Designing a minibinder against a Fis family transcriptional regulator

The target was a Fis family transcriptional regulator from Gammaproteobacteria.

Target sequence: MKKTDKKHEKAIITALTKVCDQAMETFEGFQWLTHQVDFNDISRSIKVTCVFETRAQVSHFIGSPTGGEKRKEMSRLIQSELKPLGIQLQDSFKQIKFDSEEACLEEHQGKWNHRLGNL

Starting binder sequence: MTKRRIVIFRLGGRTFFVPVDVPDDVDDDLPAVDDAVIERAVELAFDLRGATVVFEREAEDARGRTRRVYTVTAEPQ

Predicted complex (target, then binder):
Amino acid sequence: MKKTDKKHEKAIITALTKVCDQAMETFEGFQWLTHQVDFNDISRSIKVTCVFETRAQVSHFIGSPTGGEKRKEMSRLIQSELKPLGIQLQDSFKQIKFDSEEACLEEHQGKWNHRLGNL
Amino acid sequence: MTKRRIVIFRLGGRTFFVPVDVPDDVDDDLPAVDDAVIERAVELAFDLRGATVVFEREAEDARGRTRRVYTVTAEPQ
């Protein structure tokens, strides 16, 4: 890993820590988040997965037009913390994902390494 | 009473940001608490064993509080 990649990684971790802090206070059912990134093209590759307790809570983010407003709010929070780093998401609908502990429990017996892929 | 601490760890190609509740009287400077939380989560939620948890760096939350970042390695179960 290059020195510049470590600097970018540190800045991204700081930004997403702030997102996590705010999300805990703002969004009912929020549990945790995770990200992955390819430092060769951060803006195109960064993907953030926001995990909630229940499937119903996730449906509020990806459902009807009123659910779309909650998705925009979470997306705005994430992008507001990444923008000062020069990171502008190319496709926030593909780069910000929503999932739940309930779905992981039912579909992968609660094992996140199986649901998220190889760690 | 409890307080919420964000435990941050890198595992594989991902970084995880996990709020946990800890007792109010737990010292924020005791990384062993974070180590135990991460090891239990990795074993229970990730079906991995032999987790090695290494402190890597500090990060800052929205209120200026220090958060510790760890690198984790483990083997598939």

All structures and binding effects described here came from computation, and none was measured.

The mutant carrying p.Leu11Val, p.Arg14Leu and p.Phe46Trp, modelled with the target, seemed a weaker binder than the starting design. In the binder's second strand, Leu14 could not make arginine's hydrogen bonds to target Gln36 and Leu116. In its helix, Trp46 lost contact with target Trp112, Asn113 and Leu119, while first-strand Val11 gave up only a marginal contact. The parent sequence, meaning the best design so far, changed only when a mutant improved on it.

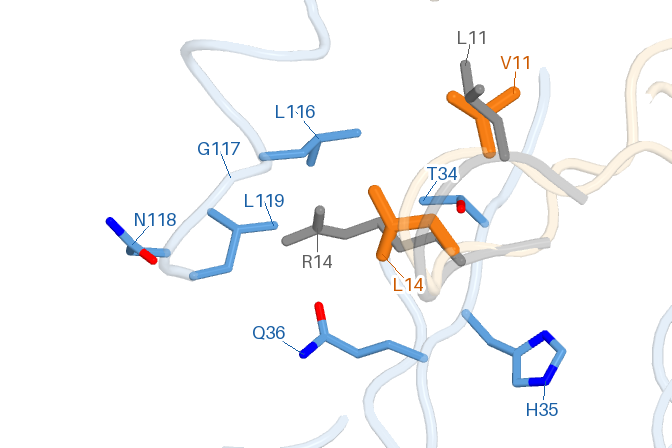
Replacements p.Arg14Leu and p.Leu11Val near target Gln36, Leu116 and Leu119, with old side chains gray, new ones orange and target residues blue. Here and below, any dashes link polar atoms that lie close in one sampled model; some don't hold up in repeat predictions, and the text doesn't count them.

The p.Ile6Val, p.Asp47Gly mutant was predicted to bind less avidly than the parent sequence. In the binder's first strand, the shorter valine met target Thr17 but lost Asp21 and Met24. The binder helix also lost its backbone hydrogen bonds to target Lys111, Trp112 and Asn113, perhaps because glycine loosened the adjoining loop.

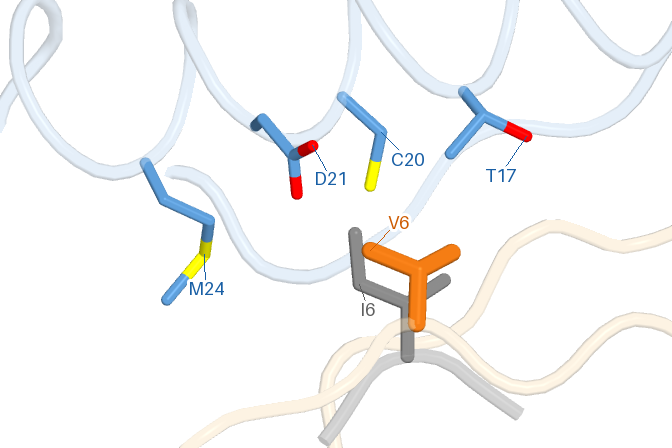
Replacement p.Ile6Val beside target Thr17, Cys20, Asp21 and Met24.

For p.Phe46Asp, p.Asp47His and p.Ala62Glu together, computed binding showed a loss. Binder Asp46 traded aromatic packing for a salt bridge to target Lys111, and binder His47 turned to target Asn113. In another binder loop, Glu62 lay near the like charge of target Glu81.

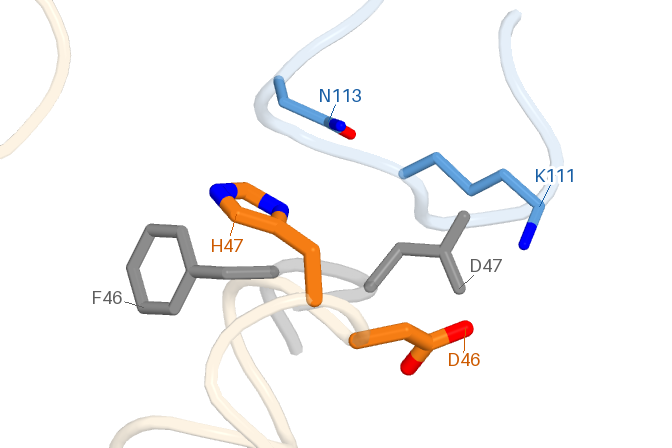
Replacements p.Phe46Asp and p.Asp47His near target Lys111 and Asn113, with the old binder laid onto the new pose.

With p.Thr15Glu, p.Ala59Ser and p.Asp61Pro, predicted affinity decreased. Binder Glu15 kept the backbone hydrogen bonds to target Thr34 and His35 but brought negative charge close to target Glu9. Neither third-strand replacement made a lasting contact, and proline may have strained that strand.

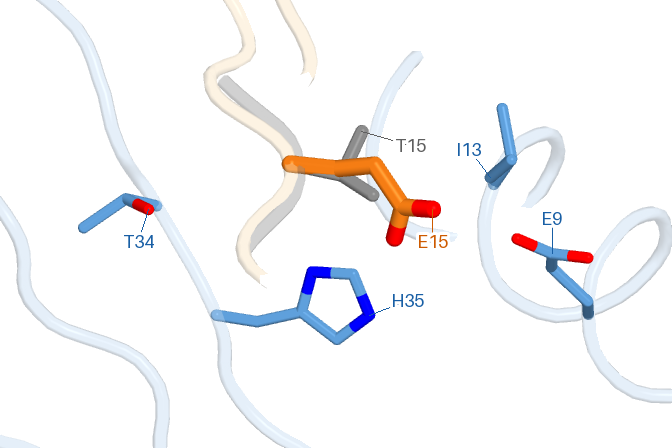
Replacement p.Thr15Glu with target Glu9, Ile13, Thr34 and His35.

The modelled grip of the p.Pro19Gln, p.Phe46Val mutant loosened greatly. Second-strand Pro19 of the binder had nestled against target Cys20, Met24 and Trp32. Glutamine kept only Met24 of these, although it hydrogen-bonded to the target backbone, and binder Val46 had no stable partner. Polar bonds apparently did not repay the lost nonpolar packing.

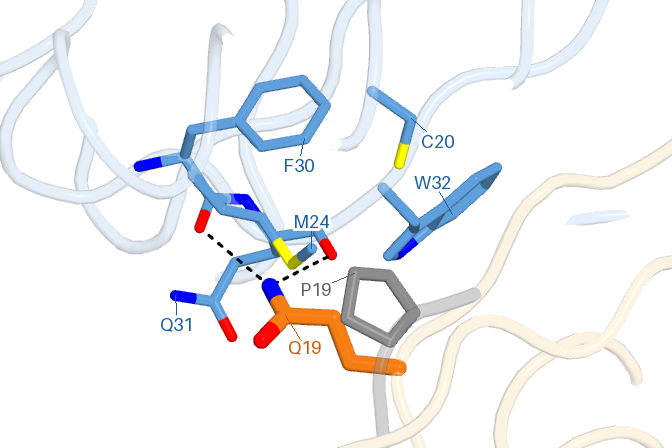
Replacement p.Pro19Gln among target Cys20, Met24, Phe30, Gln31 and Trp32.

The p.Ile8Trp, p.Asp47Tyr mutant, modelled in the complex, appeared to be a weaker binder. The bulky first-strand tryptophan kept target Ile13 but lost Thr17, and the tyrosine left target Lys111 and merely grazed Trp112. The whole binder shifted, suggesting that the larger rings fitted poorly.

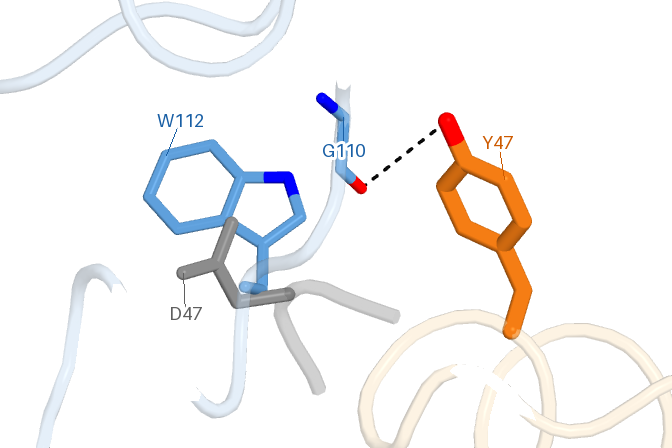
Replacement p.Asp47Tyr near target Gly110 and Trp112, with the old binder laid onto the new pose.

The p.Ile6Leu, p.Arg10Ser, p.Asp47Asn mutant was expected to bind less avidly than the parent sequence. Binder Leu6 exchanged target Cys20, Asp21 and Met24 for Thr17. Along the same binder strand, Ser10 forfeited arginine's salt bridge to target Glu9. The asparagine still lay against target Lys111.

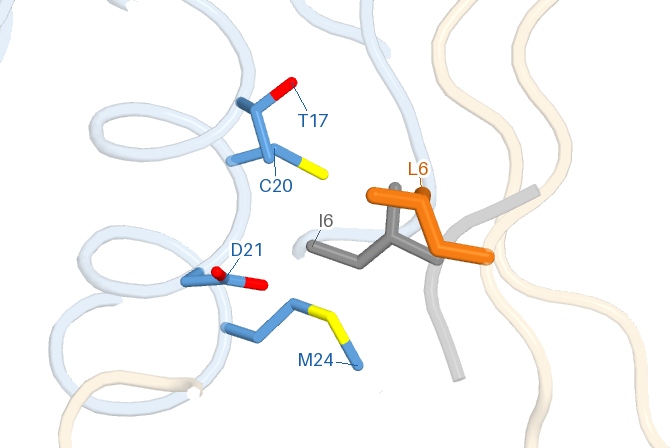
Replacement p.Ile6Leu beside target Thr17, Cys20, Asp21 and Met24.

Binding was computed for p.Arg10Glu with p.Glu43Trp, and the result was a loss. Reversing the charge at binder position 10 replaced the salt bridge to target Glu9 with a pairing of like charges. This seemed the likelier cause, since helix position 43 lost only a faint contact with target Lys111.

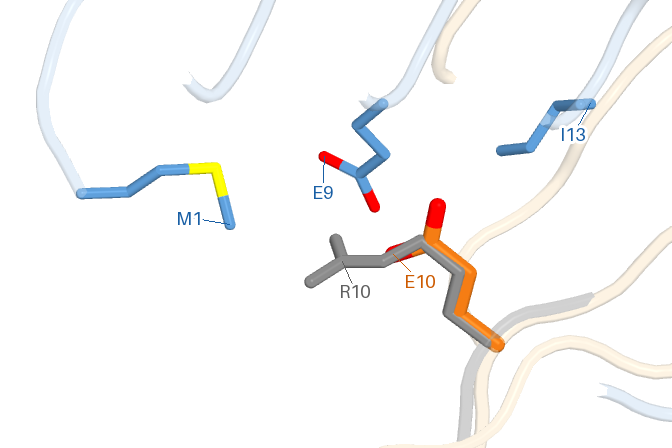
Replacement p.Arg10Glu with target Met1, Glu9 and Ile13.

As a result of p.Phe16Asn, p.Phe17Leu and p.Asp47Glu, predicted affinity fell. In the binder's second strand, Asn16 gained a hydrogen bond to target Thr34 but lost Leu116 and Leu119. Binder Leu17 preserved backbone pairing with target Leu33 yet no longer reached Ile13, Cys20 or His35. The glutamate still touched target Lys111. The lost rings had probably supplied a breadth that smaller side chains could not match.

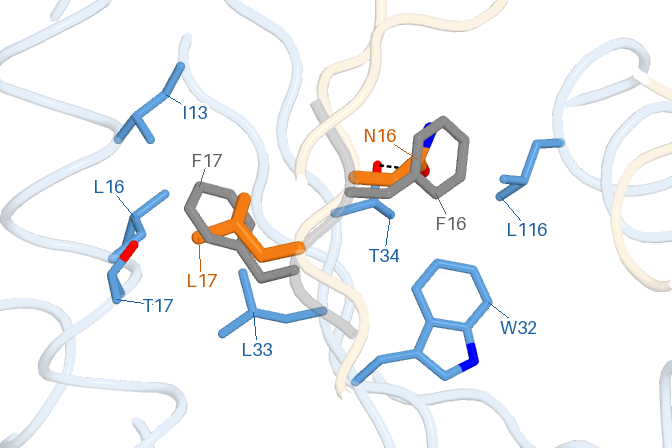
Replacements p.Phe17Leu and p.Phe16Asn among target Ile13, Leu16, Trp32, Leu33 and Thr34.

With p.Asp47Asn and p.Pro76Leu, the predicted grip slackened. Near the end of the binder, Leu76 found target Asn113, but binder Asn47 lost its contact, and the helix shed backbone hydrogen bonds to target Lys111 and Trp112.

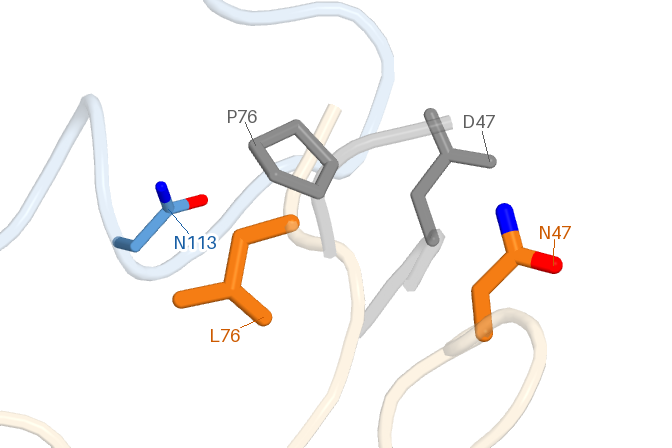
Replacements p.Asp47Asn and p.Pro76Leu near target Asn113, with the old binder laid onto the new pose.

Modelled with the target, the p.Arg4Lys, p.Leu11Pro, p.Glu56Asp mutant seemed a far weaker binder. Binder Arg4 had rested on target Met24, but the mutant could not be placed reliably, so its contacts offered no explanation. Proline lacks a backbone amide hydrogen and may have disrupted the first strand.

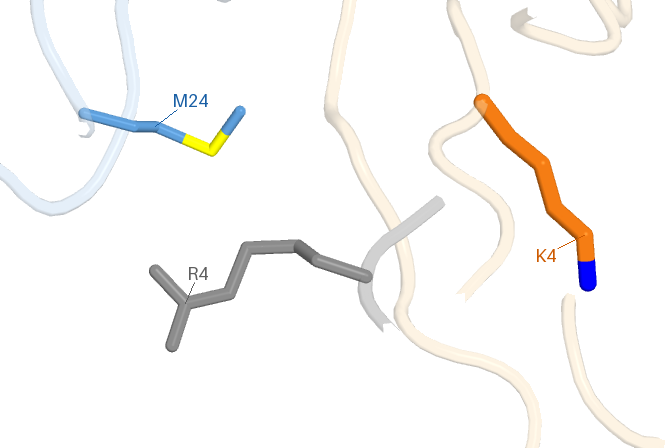
Replacement p.Arg4Lys near target Met24, with the mutant laid onto the earlier design's pose.

The p.Gly13Gln, p.Glu60Asn mutant was predicted to bind less avidly than the parent sequence. These loop and third-strand positions only skimmed the target before and after, which explained little. Elsewhere, binder Phe16 lost target Leu119, and the helix again lost backbone hydrogen bonds to the target.

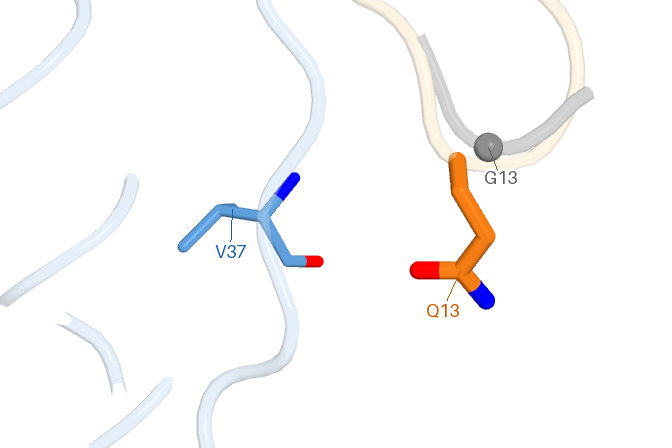
Replacement p.Gly13Gln beside target Val37.

For p.Phe16Met with p.Glu43Ser, computed binding fell short of the parent sequence. Binder Met16 retained target Trp32, Thr34 and Leu116 but missed Leu119, so a flexible chain may have been an imperfect substitute for the ring. The serine made no stable contact, and the helix carrying it lost its backbone bonds to the target.

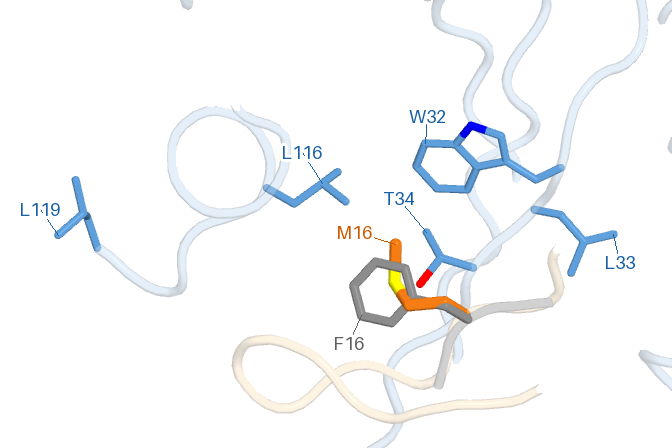
Replacement p.Phe16Met with target Trp32, Thr34, Leu116 and Leu119.

As a result of p.Arg14Tyr, p.Asp21Glu and p.Arg67Leu, predicted affinity increased. Binder Tyr14 kept the hydrogen bonds to target Gln36 and the Leu116 backbone, bonded to the Gly117 backbone too, and newly touched Thr34 and Asn118. Unlike the earlier leucine, tyrosine combined a broad surface with a polar tip, which plausibly suited this site. In the binder's fourth strand, Leu67 settled against target Thr17, which arginine had only brushed, while binder Glu21 stayed clear of the interface. Credit could not be divided, and all three replacements entered the parent sequence.

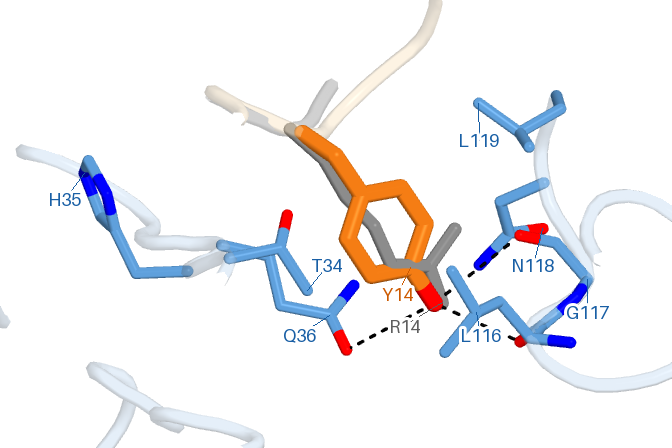
Replacement p.Arg14Tyr among target Thr34, Gln36, Leu116, Gly117 and Asn118.

The modelled grip of the p.Gly50Asn, p.Ala59Met mutant tightened greatly. In the binder's third strand, alanine had scarcely reached target Ile13, whereas the longer methionine lay against both Ile13 and Lys10. Added nonpolar packing was a plausible cause, although binder Asn50, which like glycine had no lasting target contact, might have helped through its loop. Both replacements were carried forward.

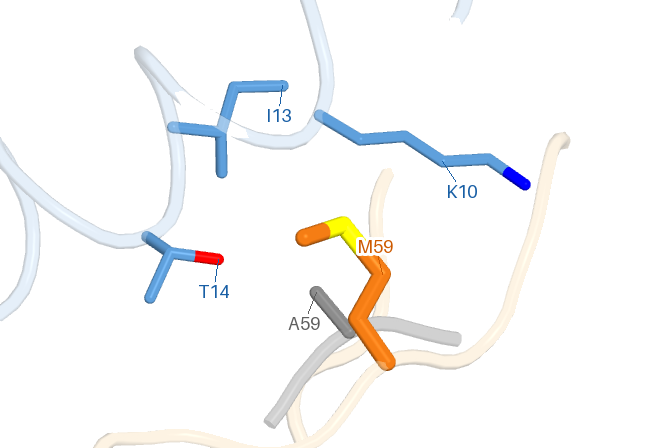
Replacement p.Ala59Met beside target Lys10, Ile13 and Thr14.

The p.Ile6Met, p.Phe46Leu mutant, modelled in the complex, seemed a much weaker binder than the updated parent sequence. Binder Met6 kept target Cys20 but lost Asp21. Binder Leu46 made only glancing contact with target Trp112 and Asn113, and the neighboring backbone hydrogen bonds disappeared, suggesting that hydrophobicity alone was insufficient there.

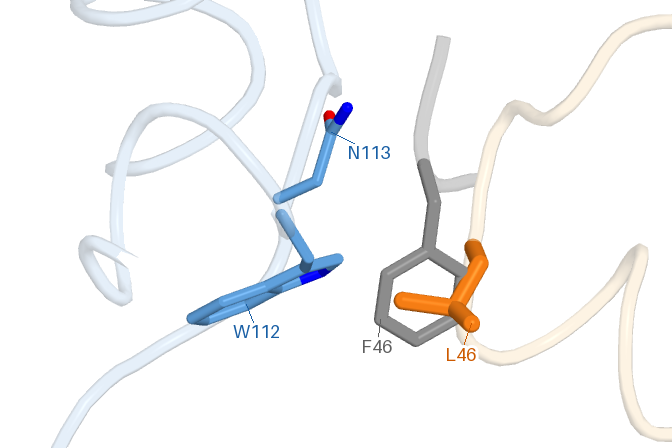
Replacement p.Phe46Leu near target Trp112 and Asn113, with the old binder laid onto the new pose.

The p.Asp24Glu, p.Asp47Asn mutant was expected to bind far less avidly than the parent sequence. Binder Asp47 had by then acquired a hydrogen bond to target His114. Neutral asparagine did not keep it, and binder Phe46 lost its packing against target Asn113. Binder loop position 24 remained away from the interface, so the missing carboxylate at position 47 was the likelier cause.

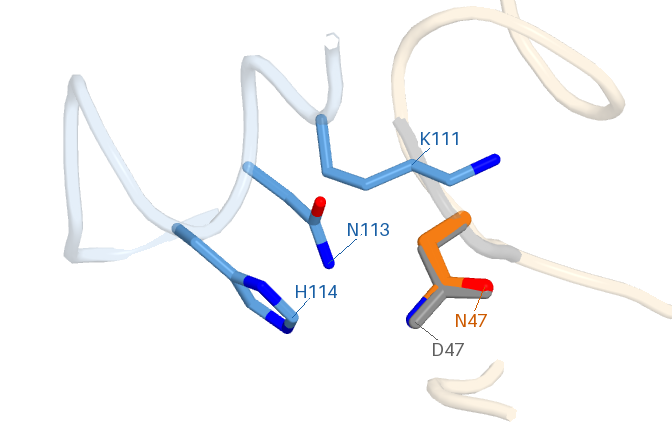
Replacement p.Asp47Asn with target Lys111, Asn113 and His114.

The best design overall carried p.Arg14Tyr, p.Asp21Glu, p.Gly50Asn, p.Ala59Met and p.Arg67Leu. It was predicted to bind far better than the starting design, with a confidently modelled interface.

Final binder sequence: MTKRRIVIFRLGGYTFFVPVEVPDDVDDDLPAVDDAVIERAVELAFDLRNATVVFEREMEDARGRTLRVYTVTAEPQ

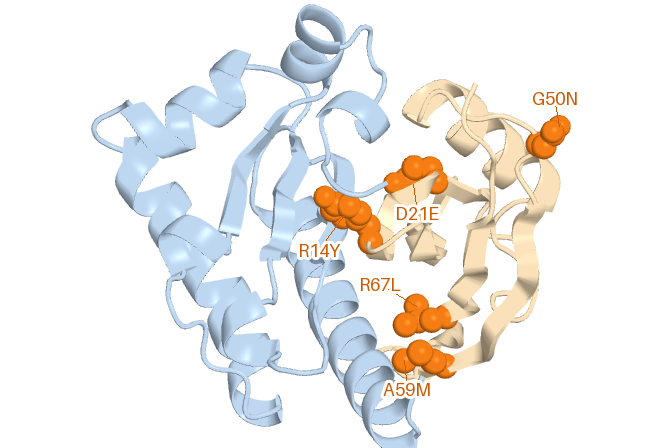
The whole final complex, with the target pale blue, the binder pale orange and side chains that differ from the start as orange spheres.

The predictions favored a binder whose second strand paired with the target backbone from Leu33 to His35. On that strand they favored Phe16 and Phe17 for broad packing, Pro19 for the nonpolar patch around target Trp32, and a hydrogen-bonding aromatic at binder position 14. Along the target helix, they favored nonpolar binder residues Ile6, Ile8, Met59 and Leu67, flanked by positive charge: binder Arg10 and Arg57 toward target Glu9, and binder Arg4 toward target Asp21 and Glu25. Binder Phe46 and Asp47, with the preceding helix backbone, held the easily disturbed contact with target Lys111 through His114.

The predictions disfavored new acidic side chains near target Glu9, new prolines within strands, loss of the interface phenylalanines, and even conservative changes to binder Ile6 or Asp47. Because every mutant combined replacements, these preferences at individual positions remained inferences.